The surface this binder covers, on a YokE-like PH domain-containing protein from Bacillota, is a protruding hydrophobic loop between two strands, with positively charged side chains nearby. The binder is a helical miniprotein of 65 residues. All structures and binding effects described here are computed, not observed in an experiment.

Target sequence: MTFYEQMVPLLSNLLEIGETLKAPIYGTLLQKKRNYTFGYLGLSENAILVSLLQGDSKKLKGTNRIPFSSIQKTKVRKSLFPLQYILQIYLTDGDMIKFRISKKVYGFATQEENLDIFLNKMKTYT

Starting binder sequence: MSGLKGYSLAEARKFIREVVREARAAGDREWMRELIRDLRKYANDKRNSEELRAFARRMIRILRQ

The predicted pose of the binder on its target:
């Protein structure tokens, strides 16, 4: 629907030749001092793909490609308010990227299934 | 309107019980404190059903044992 039509092109633009987009999801980047940036996340064969949005609109704010080779470890935990997953990605250069991701997203029926795939991949770096 | 994010009450209770069980099993006191703070938000919001509020209070009691 609306999320899927926007999400796939914005994530696919970050693919390298020969890669396919897997497990697109909607979530938020957690920044210091309660800064939140909505965005789309996805997997390729080699990287986490990130497209950040201006607000919760379809206007692109920025992108990031996180090669799996740059990941030192990940942590996945659950929060209760709101009900969601918190994904922390520790990079080999010492940086940490934190996402807040809900299993249920209005207007995106495949969010839950895709999140399961995404998190299973992340857990391989613990 | 709450932090349920589209979960039904049954789904929310299952999610919450699982997280409470995991935090207790891990013995992670900081995580358990965080969970209590979150559960109070459900318990103290009068817009939530009494069923959800009572459940949240019960989970808080479990975390404090």
């Amino acid at each position: 629907m609306t999320f899927y039509e926007q999400m796939v092109p914005l994530l696919s633009n970050l693919l390298e030749i020969g890669e396919t987009l897997k497990a697109p999801i909607y979530g938020t980047l957690l920044q210091k001092k309660r800064n939140y940036t909505f965005g789309y996340l996805g997997l390729s064969e080699n990287a986490i793909l990130v497209s950040l949005l201006q607000g919760d609109s379809k206007k692109l704010k920025g992108t990031n490609r996180i090669p799996f080779s740059s990941i030192q470890k990940t942590k996945v935990r659950k929060s209760l308010f709101p009900l969601q997953y918190i994904l922390q990605i520790y990079l080999t250069d010492g940086d940490m990227i934190k996402f807040r991701i809900s299993k249920k997203v209005y207007g995106f029926a495949t969010q839950e299934e895709n999140l399961d795939i995404f998190l299973n991949k992340m857990k391989t770096y613990t | 309107m709450s932090g349920l994010k589209g979960y039904s009450l049954a789904e929310a209770r299952k999610f919450i019980r699982e997280v409470v069980r995991e935090a207790r099993a891990a013995g992670d006191r900081e995580w358990m404190r965080e969970l209590i703070r979150d559960l109070r938000k459900y318990a103290n919001d009068k817009r939530n059903s009494e069923e959800l509020r009572a459940f949240a209070r019960r989970m808080i009691r479990i975390l404090r044992q």

The target's loop runs through L80, F81, P82 and L83. R77, K78 and S79 lie on one strand, Q84 and Y85 on the other, and K103 and K104 in a separate loop. Below, every residue numbered 77 or higher is the target's, and the rest are the binder's. The binder engages this patch with its opening loop and first two helices. Each step alters the current lead, initially the starting binder, and is compared with it.

## Step 1

Q: What are G6P, E18Q and E34S together likely to do to binding?

A: Likely diminish it greatly. In the opening loop, P6 leans on target K104, which glycine only grazed, but K5 leaves P82. Q18 in helix 1 remains marginal at K78. In helix 2, S34 gives up the salt bridge to R77, a plausible cost despite new contacts between W31 and K78.

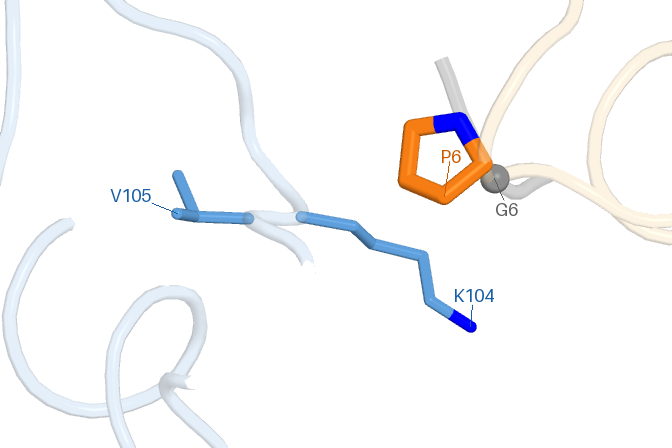
G6P beside target K104 and V105, with the old side chain gray, the new one orange and target residues blue. Here and below, any dashes link polar atoms that lie close in one sampled model; the text follows the consensus of the predictions, so the two can differ.

## Step 2

Q: Tell me if E11M, L35F and K41L compromise predicted binding.

A: Yes, severely. The variant has no reliable placement, so only the old contacts offer clues. Methionine cannot replace the salt bridge from E11, in helix 1, to K104. In helix 2, L35 rests against L80 and K41 against F81; phenylalanine at 35 may crowd that fit.

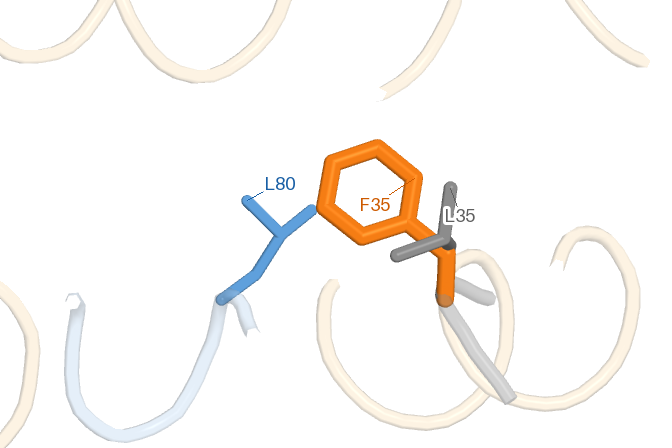
L35F near target L80, with the variant overlaid on the earlier pose.

## Step 3

Q: True or false: the E34W, K41F, Y42F variant and the current lead are predicted to bind about equally?

A: False; the variant is expected to bind far worse. W34 trades the R77 salt bridge for packing on R77 and I86, and F41 slips off F81. F42 keeps F81 but lacks the hydroxyl that bonded to L80's backbone. These aromatic changes in helix 2 may sacrifice polar anchors for poorly placed bulk.

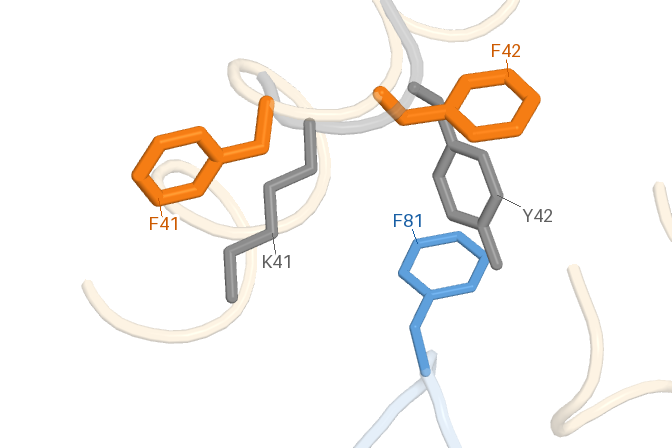
Y42F and K41F near target F81, with the old binder overlaid on the new pose.

## Step 4

Q: Does the F15Y, V19A, I62E variant enhance predicted binding?

A: Yes, greatly. In helix 1, Y15 retains phenylalanine's contacts with K78, L80, L83 and Y85, reaches Q84, and hydrogen-bonds to the backbones of S79 and Q84. The smaller A19 keeps K78 but releases L80, while W31 settles against R77 and K78, perhaps using the freed room. Position 62, in helix 3, has no lasting target contact either way. No single change can be credited, and all three carry forward in the new lead.

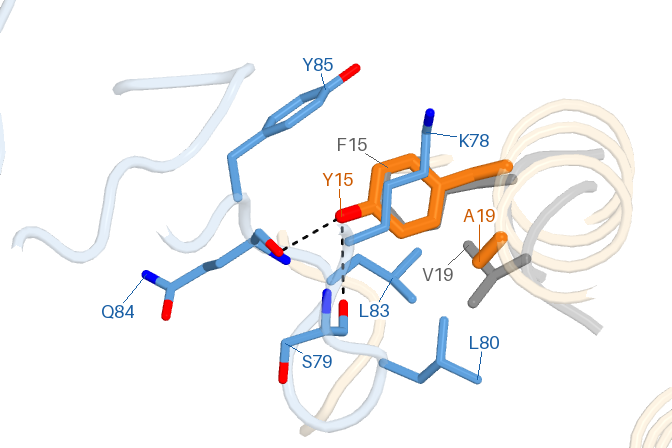
F15Y and V19A with target K78, S79, L80, L83, Q84 and Y85.

## Step 5

Q: How would you tag predicted binding for Y7Q, Y15M and Y42V: better, worse or tie?

A: Worse, by a wide margin, and the model cannot dock the variant with confidence. In the current lead, Y7 in the opening loop covers L83, K103 and K104, Y15 lies across the target loop, and Y42 holds L80 and F81. Removing these rings probably strips away too much fitted surface.

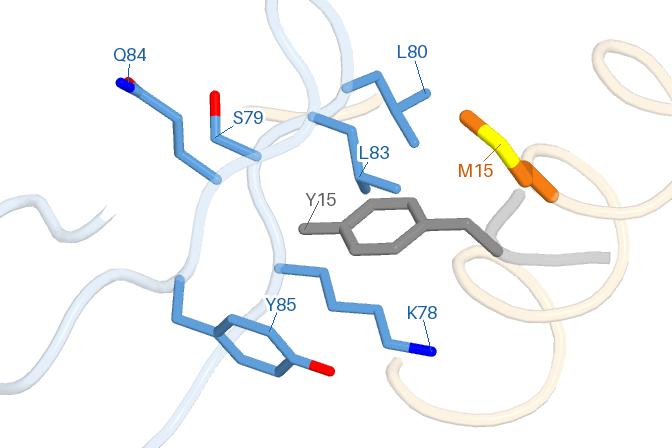
Y15M with target K78, S79, L80, L83, Q84 and Y85.

## Step 6

Q: What are Y15S, E34L and L39N likely to do to binding?

A: Likely diminish it sharply. S15 hydrogen-bonds to K78 and touches L83, but covers much less than the ring did. L34 meets S79 instead of pairing with R77, and N39, in helix 2, hardly reaches the L80 that leucine pressed against. Small polar groups seem poor partners for this greasy loop.

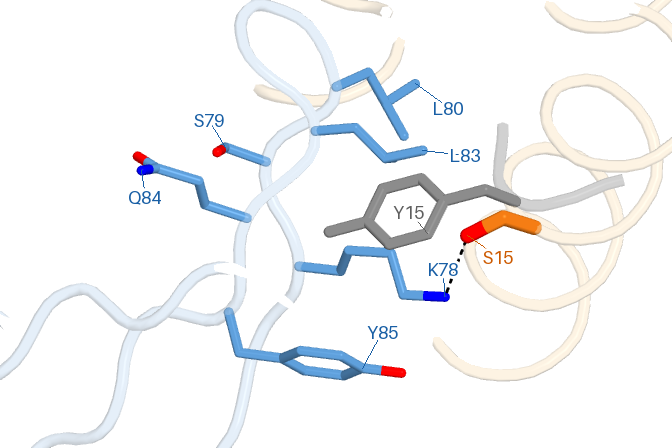
Y15S with target K78, S79, L80, L83, Q84 and Y85.

## Step 7

Q: Tell me if A19I, E22L and E34S compromise predicted binding.

A: Yes, badly, and no dependable pose emerges. The changes remove the acids that pair with K78 (E22, in helix 1) and R77 (E34), while enlarging position 19 beside K78. Lost charge pairing is a likely cause, and crowding may add to it.

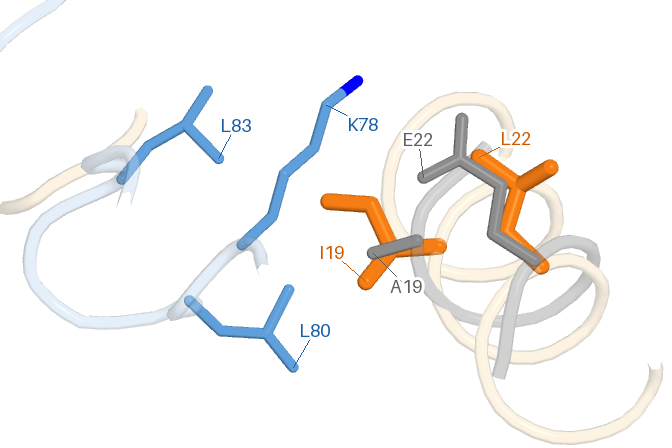
A19I and E22L near target K78, L80 and L83.

## Step 8

Q: True or false: the S2V, A12I, E18D variant and the current lead are predicted to bind about equally?

A: False; its computed binding is much worse. Position 2, in the opening loop, and position 12, in helix 1, still only brush F81 and L83, respectively. D18 touches K78 without the salt bridge E18 makes in the current lead, perhaps because aspartate is shorter. G3 also loses its backbone hydrogen bond with L83, while G6 and Y7 gain bonds to K104.

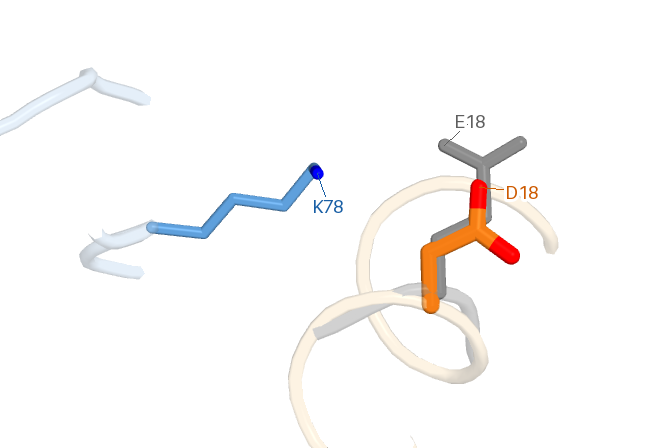
E18D beside target K78.

## Step 9

Q: Does the S2G, Y7F, L39F variant enhance predicted binding?

A: No, it greatly reduces it, leaving the pose uncertain. S2 only skims F81, and F7 preserves the ring that lay on L83, K103 and K104. F39 might be too bulky against L80, but the old contacts do not settle the cause.

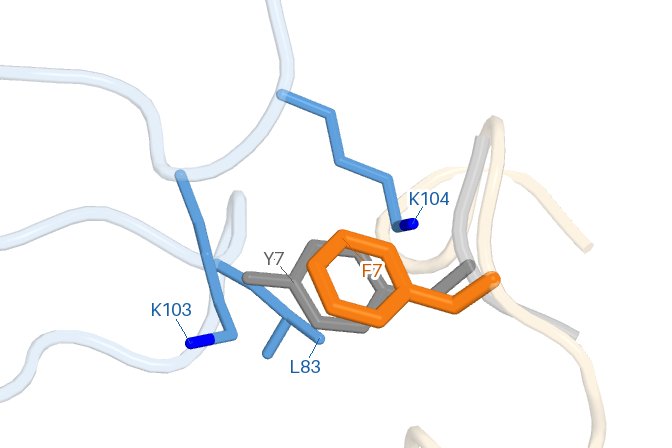
Y7F near target L83, K103 and K104.

## Step 10

Q: Which tag fits predicted binding for E18K, A19T and D38N: better, worse or tie?

A: Worse. K18 replaces a salt bridge with a like charge near K78, though T19 adds a hydrogen bond to that lysine and touches L80. In helix 2, D38 bonds to the backbones of both L80 and F81, whereas N38 keeps only the L80 bond. A carboxylate may suit the loop's backbone NH groups better than an amide.

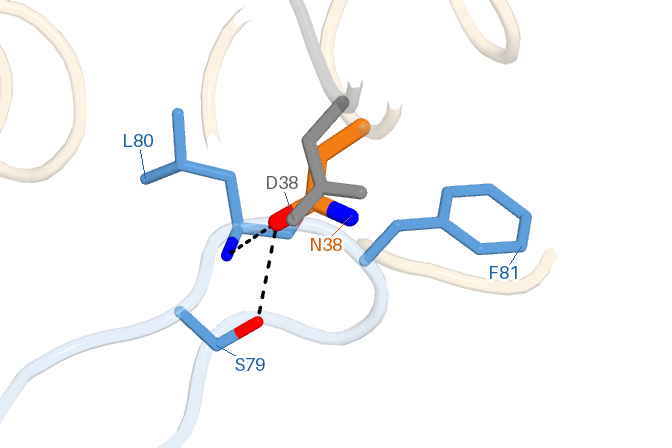
D38N with target S79, L80 and F81.

## Step 11

Q: What are Y15F, D38E and Y42R likely to do to binding?

A: Likely diminish it greatly. F15 keeps most of tyrosine's packing without its hydrogen bonds. The longer E38 bonds to S79 and L80 but no longer to F81. R42 touches F81 yet abandons L80, losing both packing and the backbone bond. The grip of helix 2 on the loop appears to loosen.

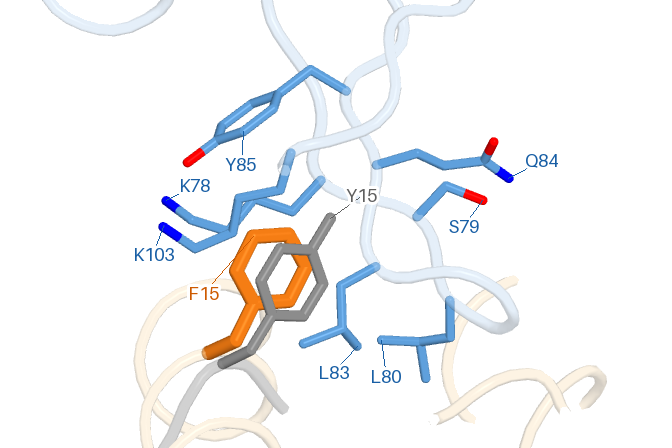
Y15F with target K78, S79, L80, L83, Q84, Y85 and K103.

## Step 12

Q: Tell me if L4Y, E11M and D38E compromise predicted binding.

A: Yes, heavily. Y4, in the opening loop, lies on L83 as leucine did, and here E38 preserves the backbone bonds to L80 and F81. The clearer loss is at K104: uncharged M11 cannot form the salt bridge, and Y7 also loses contact there.

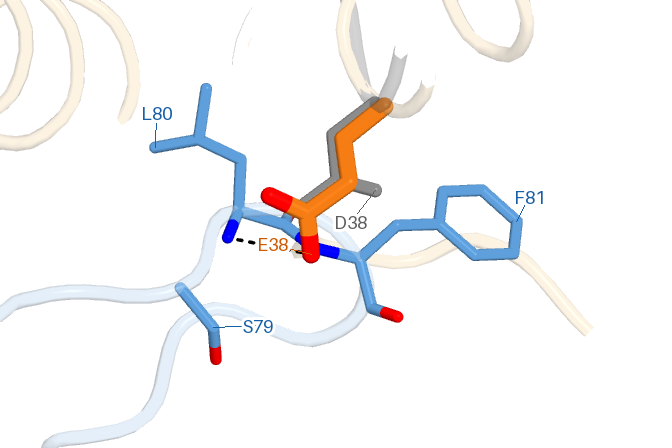
D38E with target S79, L80 and F81.

## Step 13

Q: True or false: the G3V, Y7E, A19D variant and the current lead are predicted to bind about equally?

A: False; it is expected to bind far worse, with no trustworthy pose. Valine may distort the opening loop where G3 bonds to L83's backbone. E7 and D19 put acids where nonpolar groups lay against the target, suggesting that a nearby lysine is not enough to make an acid welcome.

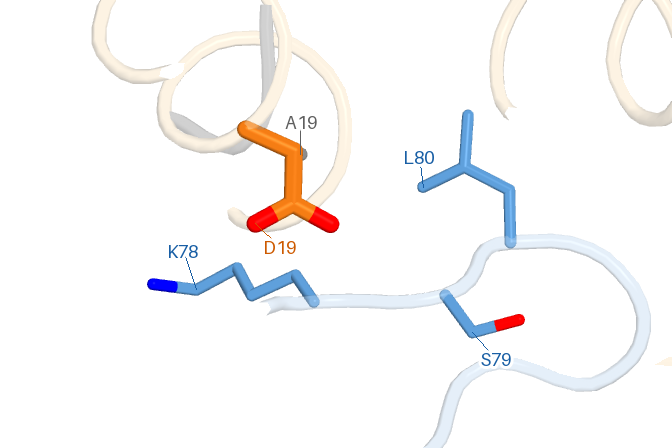
A19D near target K78, S79 and L80, with the variant overlaid on the earlier pose.

## Step 14

Q: Does the G3A, I16K, L39M variant enhance predicted binding?

A: No, it reduces it steeply. A3 touches P82 but loses glycine's backbone bond with L83. K16, in helix 1, and M39 retain their predecessors' partners: L80 and L83 for the first, L80 for the second. A lysine charge against those leucines may nevertheless be costly.

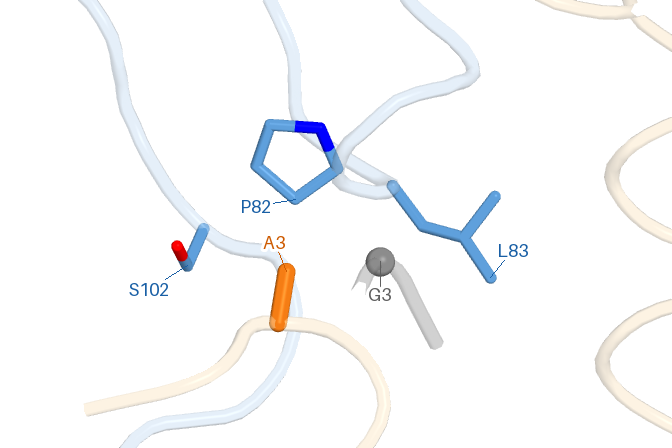
G3A near target P82, L83 and S102, with the old binder overlaid on the new pose.

## Step 15

Q: How would you tag predicted binding for E11D, A12E and L35I: better, worse or tie?

A: Much worse, with the binder's position unresolved. D11 may be too short to bridge to K104, E12 brings charge near L83, and I35 reshapes the surface facing L80. Any of these could be responsible.

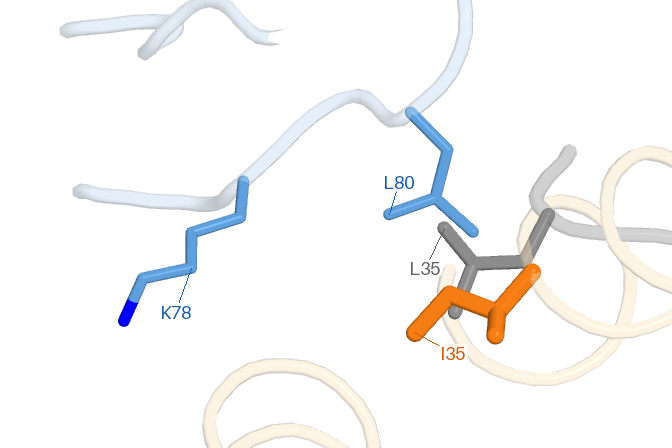
L35I near target K78 and L80.

## Step 16

Q: What are E22N, L35Y and D38E likely to do to binding?

A: Likely diminish it. N22 forfeits the K78 salt bridge. Y35 stays on L80 and bonds to K78's backbone, but W31 loses its own hold on K78. E38 keeps its loop bonds and adds one to S79. The additions apparently fail to repay the losses at K78.

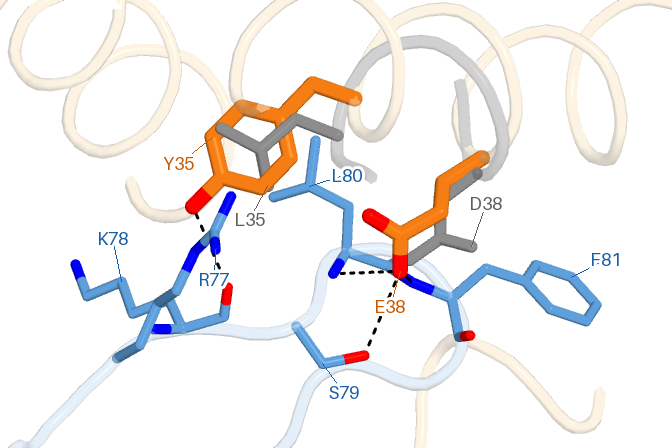
D38E and L35Y with target R77, K78, S79, L80 and F81.

## Step 17

Q: Tell me if G3Y, E22F and K41L compromise predicted binding.

A: Yes, to a large degree. Y3 keeps the L83 backbone bond and adds packing on F81 and P82, while L41 stays on F81. However, F22 meets K78 without a salt bridge, I16 leaves L83, and D38 loses its bond to L80's backbone. Extra hydrophobic surface seems not to replace these contacts.

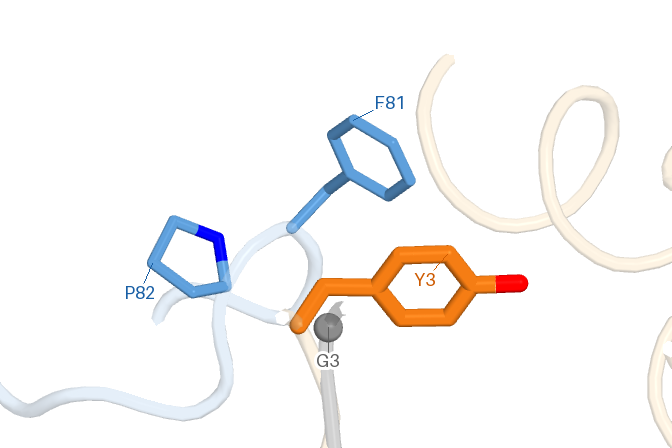
G3Y beside target F81 and P82.

## Step 18

Q: True or false: the L4M, Y15F, R29E variant and the current lead are predicted to bind about equally?

A: False; the variant is predicted to bind better, and all three changes are kept. M4 lies on L83 as leucine did. F15 loses the hydroxyl's bonds but retains the ring's packing, so that hydroxyl is dispensable here. Position 29, in helix 2, has no steady partner before or after. Glutamate there might suit the basic patch from a distance, but the contacts do not explain the gain.

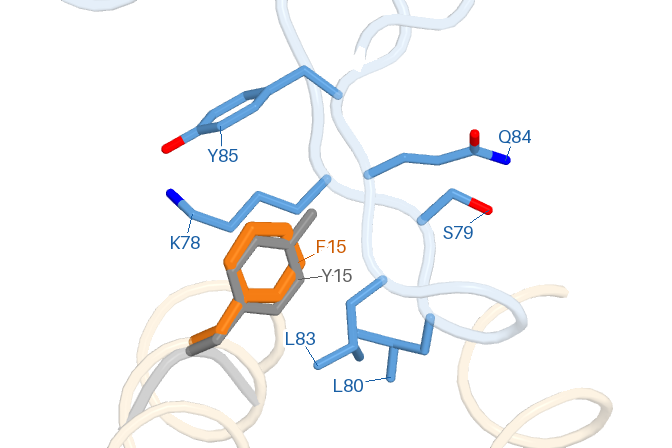
Y15F with target K78, S79, L80, L83, Q84 and Y85.

## What the target asks of a binder

The best design overall comes from step 18. It has a confidently modelled interface and is predicted to bind far better than the start. It carries L4M, V19A, R29E and I62E, with position 15 back at phenylalanine.

Final binder sequence: MSGMKGYSLAEARKFIREAVREARAAGDEEWMRELIRDLRKYANDKRNSEELRAFARRMIRELRQ

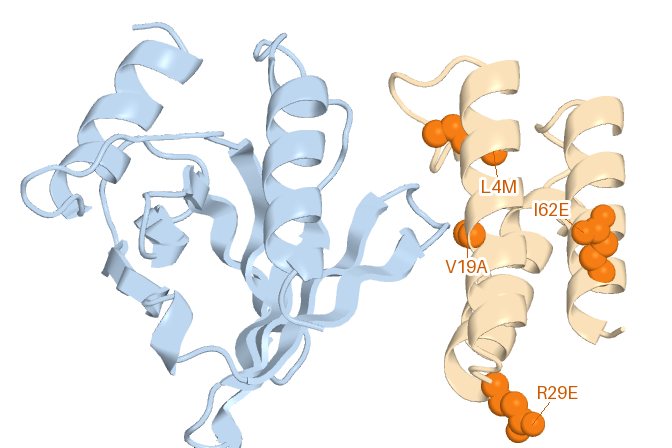
The final complex, target pale blue and binder pale orange, with side chains that differ from the start as orange spheres.

Because changes always come in groups, preferences at single positions are inferences. The predictions favor a fitted hydrophobic cradle for target L80 and L83: phenylalanine or tyrosine at binder position 15, supported by I16, L35, L39, Y7 and methionine or leucine at 4, with a small alanine at 19. They also favor holding the target's backbone, through G3 at L83, W31 at K78, D38 at L80 and F81, and Y42 at L80, while K41 lies along F81.

Around that core, the predictions favor glutamates that reach the basic side chains: E11 to K104, E18 and E22 to K78, and E34 to R77. They argue against neutralizing or shortening those acids, removing the rings at 7, 15 or 42, putting charge against the target's leucines, and adding bulk where the fit is already close.